The target was a head decoration protein from Alphaproteobacteria.

Target sequence: MAQRSRYTPSGRAQASRRADARGKLPVNSVAPAITGTATEGETLSLSTGTWSNTPDAYARIWKRDGVVISGATGATYVLTENDVGAVISGSVKATNLGVSAVANSNVTDEVAAAE

Starting binder sequence: GSYVIAFIRVSADKFADLDLALMDFLATIGVLLLIREEEGDYTDIIILFRNSPAYQSQLTAILESFGAEYEFEVEDDQ

Computed backbone of the complex, before any changes:
Amino acid sequence: MAQRSRYTPSGRAQASRRADARGKLPVNSVAPAITGTATEGETLSLSTGTWSNTPDAYARIWKRDGVVISGATGATYVLTENDVGAVISGSVKATNLGVSAVANSNVTDEVAAAE
Amino acid sequence: GSYVIAFIRVSADKFADLDLALMDFLATIGVLLLIREEEGDYTDIIILFRNSPAYQSQLTAILESFGAEYEFEVEDDQ
């Protein structure tokens, strides 16, 4: 790969691009929320929360003790024995016309084992 | 404090995987602004975040794993 393969325009051009993007930026007014019972085998749901500027897309990740759970990108997550003793959290990225912001959810109680 | 603007270019076919890989990092550091622009065979990304040597190093590691081209600009708090 080339050492100077990208030329960055002047600060005024970049300032104008950032100003334009701020008008499109989704601003989170209600945080994403995880609901459901934190018990092995149960299904948790992660809401998008509420965002200004009418986002056209959302993306989700789920985390176990702050570490991304590989492959878990849906609106729901089924708790497994690997989650027992851990807390679950998530993040939502809201996008409007190529401009995005990200917000974190609440953190669950420690996941209990099934009886 | 000061801020960092990251100017990033990645192959368009690698953007989806990079986007997902960035999501945890961006949420964790409280990214201030993320801009995506499609440029033919490339996707350009601009990220604004609070200045920290740890954040720059972490972002660099992710970007290099996708072969992305990048440049950082540091701006004082205004």

All structures and binding effects described here were predicted by computation, not measured.

## Mutant 1: A27N and L32V

The binder edits A27N and L32V were predicted to be strongly deleterious, so the starting design remained the reference, the best design so far. Binder A27, in the first helix, had rested against target V102, while binder L32 only grazed target L25. The mutant could not be placed reliably on the target, and neither edit could be singled out.

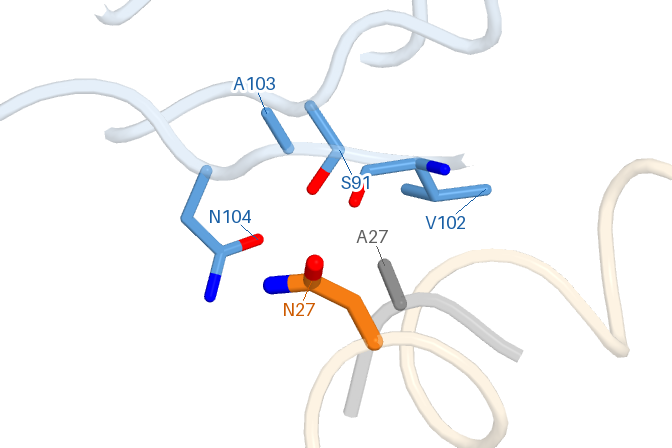
Binder edit A27N near target S91, V102 and N104, with the old side chain in gray, the new one in orange and target residues in blue. Here and below, any dashes link polar atoms that lie close in one sampled model; only those that persist from model to model count as bonds in the text.

## Mutant 2: L32W and E37R

With L32W and E37R, the binder scored below the reference. Both sites lay in its second strand, where the tryptophan merely brushed target S100 and A101. Binder E37 had formed a salt bridge with target R17, and arginine put a like charge there instead. Repulsion may have contributed, but neither edit was tested alone.

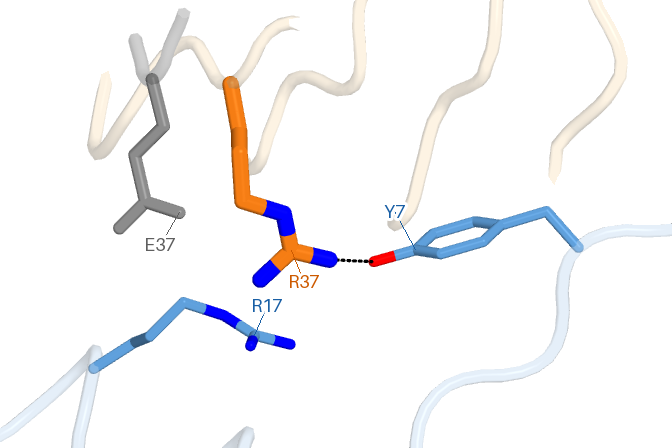
Binder edit E37R beside target Y7 and R17.

## Mutant 3: M23Y and D44W

M23Y with D44W was computed to be unfavorable. Binder M23, in the first helix, had packed across target strand residues A59, R60, I61, S91, V92 and K93, whereas binder D44 had no consistent contact. No dependable complex emerged, so a cost for burying the tyrosine hydroxyl remained a conjecture.

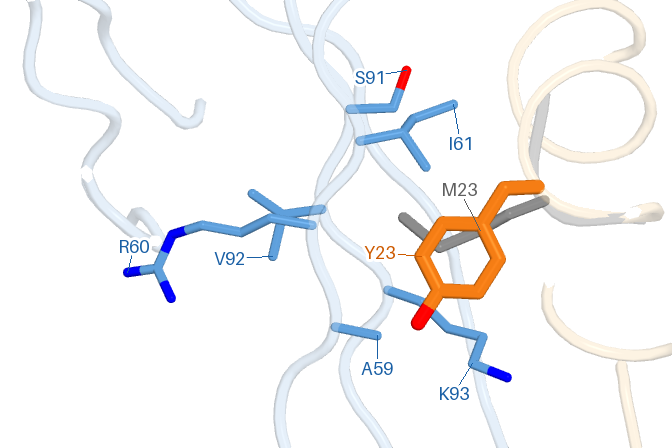
Binder edit M23Y, overlaid on the reference pose, with target A59, I61, S91 and K93.

## Mutant 4: I8V and M23K

I8V and M23K made the design much less likely to bind, by the model, and left its placement uncertain. Binder I8, in the first strand, had no steady partner on the target. Lysine at binder position 23 would plausibly have buried a charge near target I61 and the positive K93, although I8V could also have mattered.

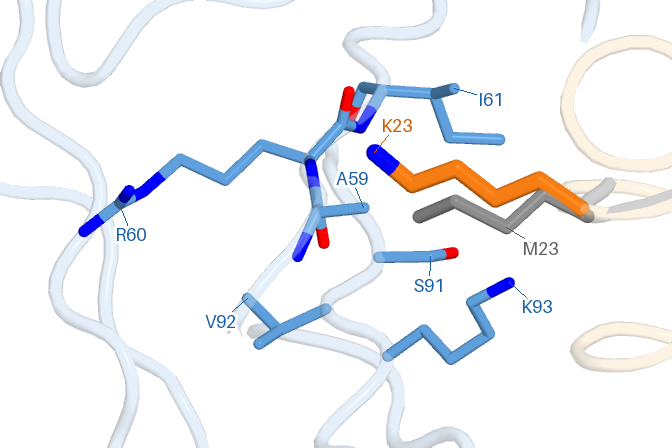
Binder edit M23K, overlaid on the reference pose, with target R60, I61 and K93.

## Mutant 5: L32W and I46D

The combination of L32W and I46D was predicted to be neutral and was not kept. Binder W32 skimmed target L25, as leucine had. In the binder's third strand, aspartate gave up the packing of I46 against target R17, which suggested that this contact was dispensable here.

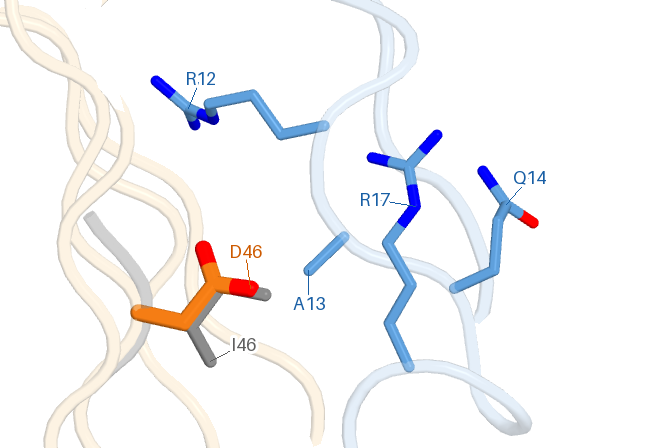
Binder edit I46D near target R12, Q14 and R17.

## Mutant 6: F7H and R36L

F7H with R36L scored about level with the reference, which stayed in place. Binder F7, in the first strand, had packed against target R6, T8 and Q14; histidine kept only Q14 but added a hydrogen bond to it. Binder position 36 still hydrogen-bonded to target G98, a link between backbones that needed no arginine side chain.

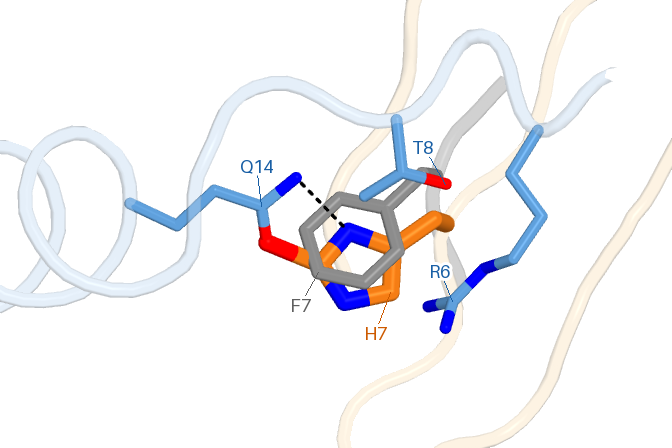
Binder edit F7H among target R6, T8 and Q14.

## Mutant 7: F7Y and L34I

Together, F7Y and L34I were predicted to be strongly beneficial, and the mutant became the reference. Binder Y7 lost the contacts with target R6 and T8, stayed against Q14 and gained a hydrogen bond to target R18. In the second strand, binder I34 preserved leucine's packing and backbone hydrogen bond with target S100. The new bond was the more visible change, but this pair alone could not assign the credit.

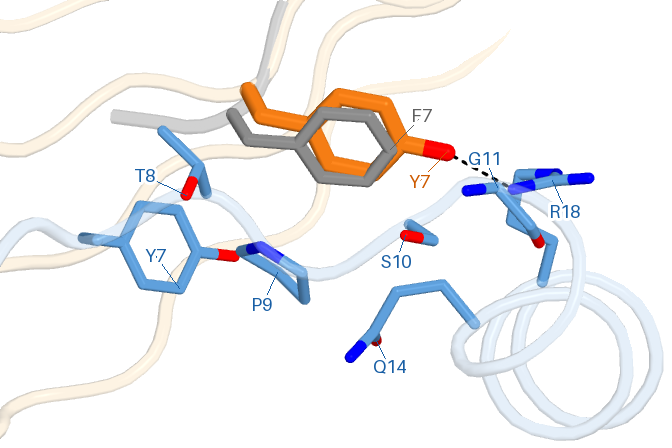
Binder edit F7Y with target T8, Q14 and R18.

## Mutant 8: M23S and E73N

M23S and E73N were computed to be highly unfavorable, and no reliable complex was obtained. Binder E73, in the fourth strand, had made no lasting target contact. The likelier cause was at binder position 23, where a small, polar serine could hardly cover the surface around target I61 and V92 as methionine had.

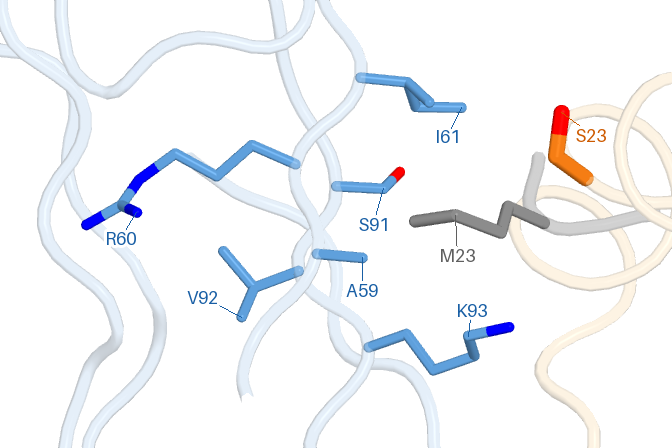
Binder edit M23S, overlaid on the reference pose, with target A59, I61 and V92.

## Mutant 9: A27S and L33M

The mutant carrying A27S and L33M scored above the reference and replaced it. Where alanine had leaned on target V102, binder S27 hydrogen-bonded to target K63 and S91 and made a backbone hydrogen bond with N104. Binder M33 extended leucine's contact with target A21 to R22, L25 and V99. Either gain, or both, may have outweighed the lost salt bridge between binder E75 and target R18.

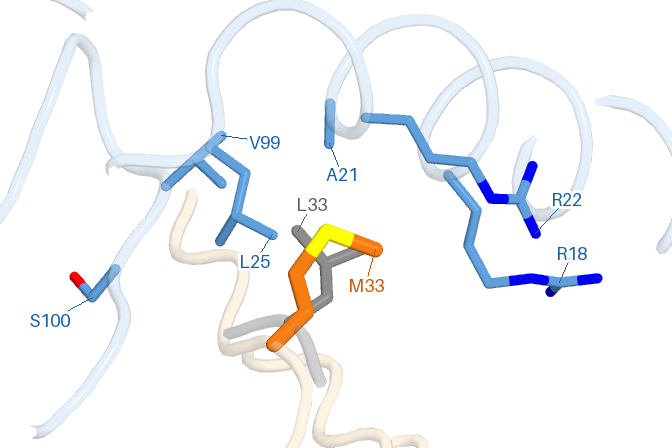
Binder edit L33M among target A21, R22, L25 and V99.

## Mutant 10: I8G

I8G left the design about as likely to bind, by the model, and was not adopted. Isoleucine and glycine both made only glancing contact with target Y7, so the side chain apparently added little to the interface.

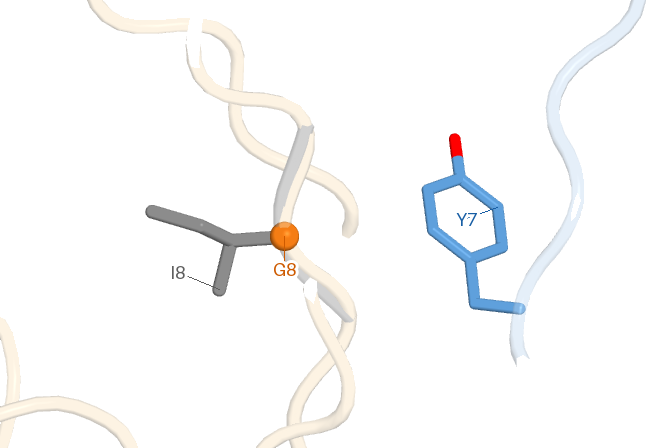
Binder edit I8G beside target Y7.

## Mutant 11: M33I

M33I was predicted to be deleterious. Of methionine's contacts with target A21, R22, L25 and V99, isoleucine retained only L25, probably because its shorter, branched side chain had less reach. Binder S27 also lost its hydrogen bond to target S91, and the restored salt bridge from binder E75 to target R18 did not compensate.

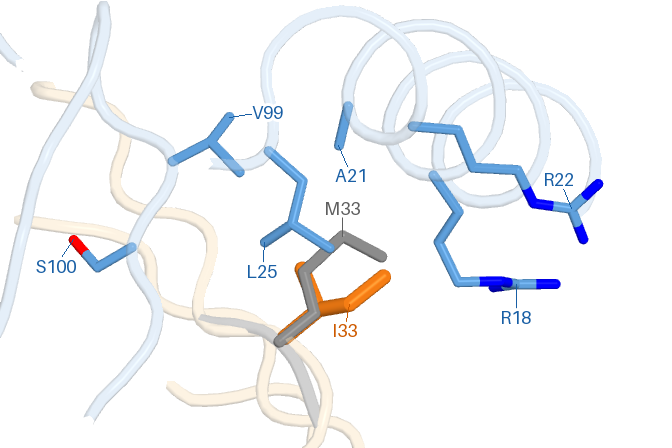
Binder edit M33I with target A21, R22, L25 and V99.

## Mutant 12: E69M

E69M was computed to be neutral, leaving the reference unchanged. In the fourth strand, binder E69 had packed against target R6 and hydrogen-bonded to the backbone of target Y7. Methionine lay against target S5 instead, suggesting an even trade or a site of little importance.

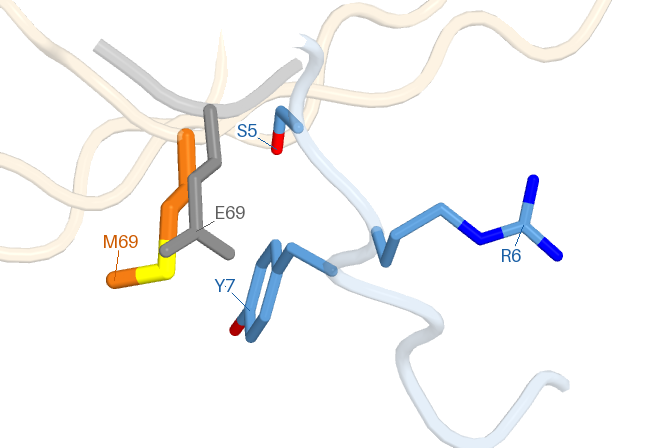
Binder edit E69M near target S5, R6 and Y7.

## Mutant 13: M23F

M23F was computed to be favorable and was carried into the reference. Phenylalanine kept all of methionine's partners on the target strands and also reached target V102. Its broad, nonpolar ring probably covered this surface more fully, with no hydroxyl or charge to bury. Elsewhere, binder E75 regained its salt bridge with target R18, while binder S27 lost its bond to target S91.

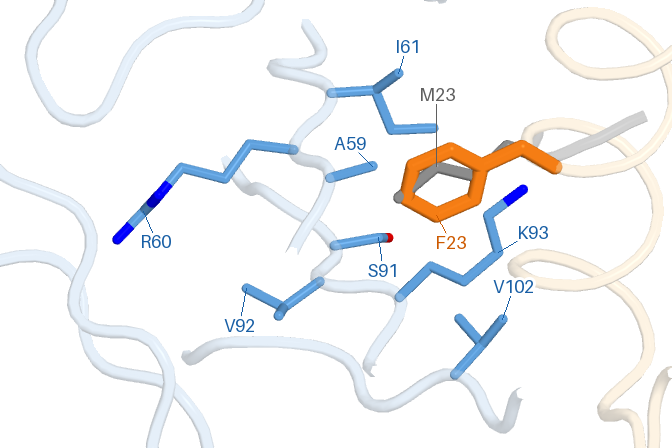
Binder edit M23F with target A59, I61, S91, K93 and V102.

## Mutant 14: L32Y and E37G

L32Y with E37G scored far below the reference. Binder position 32 remained at the fringe of target L25, but binder G37 lost the salt bridge and nearly all packing with target R17. Glycine may also have loosened the binder's second strand, although its effect was not separated from that of the tyrosine.

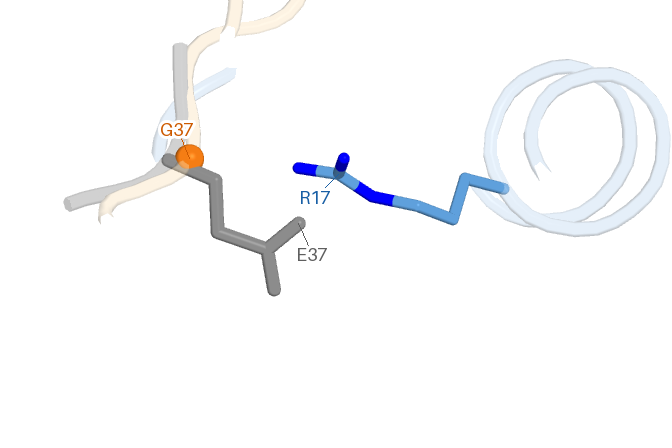
Binder edit E37G beside target R17.

## Mutant 15: M33F and E73Y

After M33F and E73Y, the design was less likely to bind, by the model. Binder F33 lay against target R18 instead of A21, L25 and V99, and binder I35 and I46 both lost contact with R18. Binder Y73 gained packing against target T8. The rigid phenylalanine ring may have fitted poorly where methionine could bend, though the two edits were confounded.

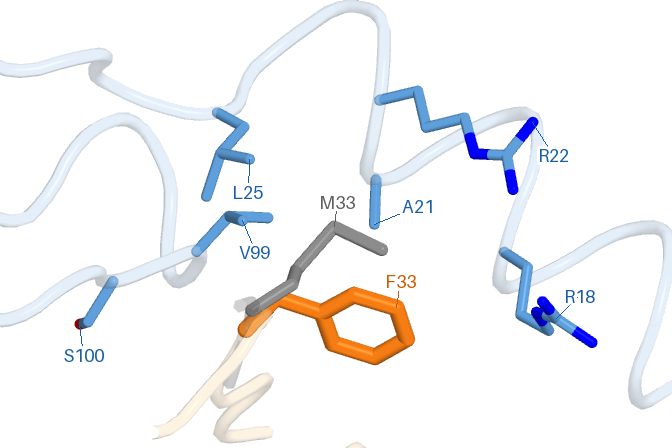
Binder edit M33F among target R18, A21, L25 and V99.

## Mutant 16: I34L

The reversion I34L was predicted to be deleterious. Both residues packed against target S100 and shared a backbone hydrogen bond with it, so the contacts did not explain the difference. One possibility was that isoleucine, whose beta branching favors strands, better stabilized this stretch of the binder.

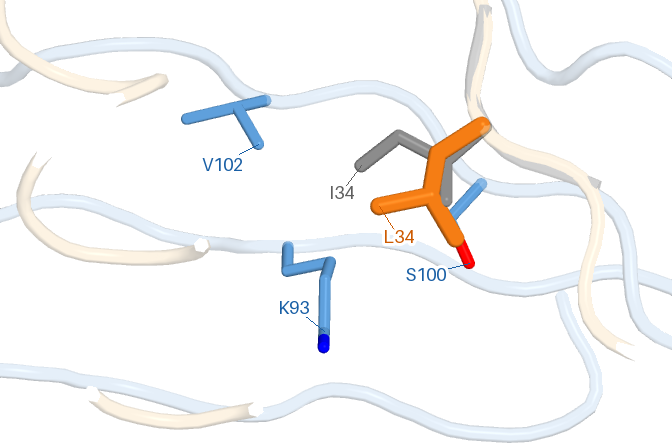
Binder edit I34L near target K93, S100 and V102.

## Mutant 17: E37K and E69L

E37K and E69L were together predicted to be neutral and were not retained. Binder L69 traded contacts with target R6 and Y7 for a faint one with S5. Binder K37 replaced the salt bridge to target R17 with a like charge. That bridge thus appeared nonessential, and repulsion alone was an incomplete explanation for mutant 2.

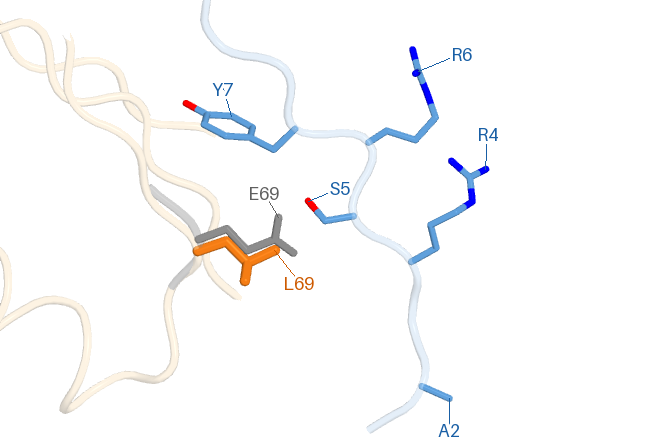
Binder edit E69L with target S5, R6 and Y7.

## Mutant 18: V31A and I46V

The pair V31A and I46V was computed to be unfavorable. Binder V31, in a loop, had packed against target V102, and alanine lost that contact. Binder V46 only grazed target Q14, where isoleucine had lain against R17 and R18. The earlier tolerance of I46D pointed tentatively to V31A, but that comparison involved a different background.

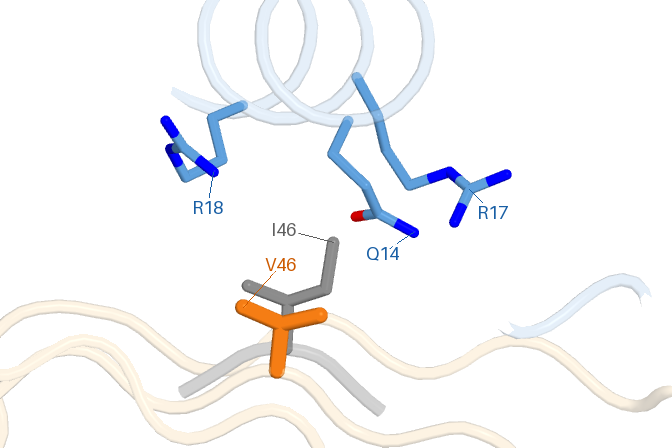
Binder edit I46V near target Q14, R17 and R18.

## Mutant 19: Y7F

The reversion Y7F scored about the same as the reference, so tyrosine stayed. Binder F7 still packed against target Y7 and Q14 and added P9, but the hydrogen bond to target R18 disappeared, as did the contacts of binder I46 with target R17 and R18. Read alongside mutant 16, this suggested that L34I had contributed more than the hydroxyl to the gain in mutant 7.

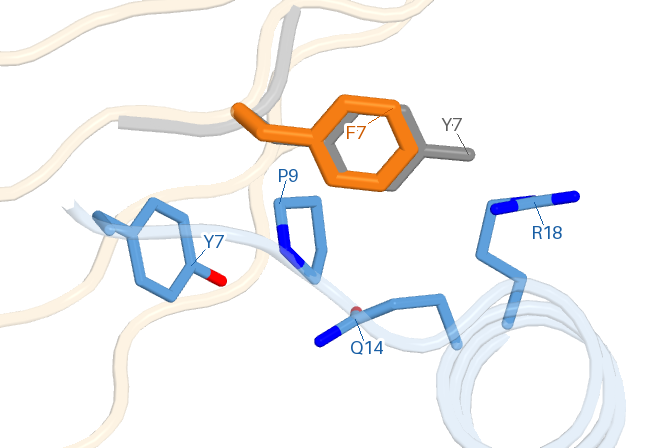
Binder edit Y7F with target Y7, P9, Q14 and R18.

## The final design and the target's preferences

The best design was mutant 13, which carried F7Y, M23F, A27S, L33M and L34I. It scored far above the starting design, and its interface was predicted with confidence.

Final binder sequence: GSYVIAYIRVSADKFADLDLALFDFLSTIGVLMIIREEEGDYTDIIILFRNSPAYQSQLTAILESFGAEYEFEVEDDQ

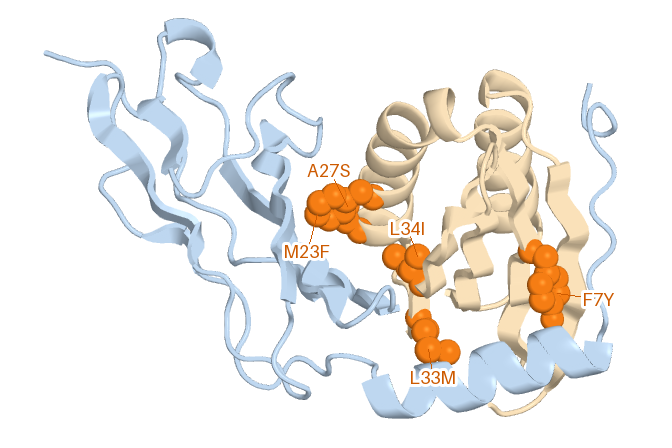
The final complex, with the target in pale blue, the binder in pale orange and side chains that differ from the start as orange spheres.

The predictions most clearly favored three nonpolar binder residues, each supported by a single edit. These were phenylalanine at 23, across the target strands around I61 and V92; flexible methionine at 33, against target A21, L25 and V99; and isoleucine at 34, in the strand whose backbone paired with target G98 and S100. Paired edits gave weaker support to a small hydrogen-bonding serine at binder position 27 and to valine at 31. Binder D19 and D24 formed salt bridges with target K93 and K63, respectively, but were never varied.

Binder positions 7, 8, 36 and 69 tolerated change, although only aromatic residues were tried at 7. The predictions favored avoiding isoleucine at 33 and leucine at 34. Less directly, through paired edits, they also argued against small polar, charged or hydroxyl-bearing side chains at 23, asparagine at 27, phenylalanine at 33, and glycine or arginine at 37.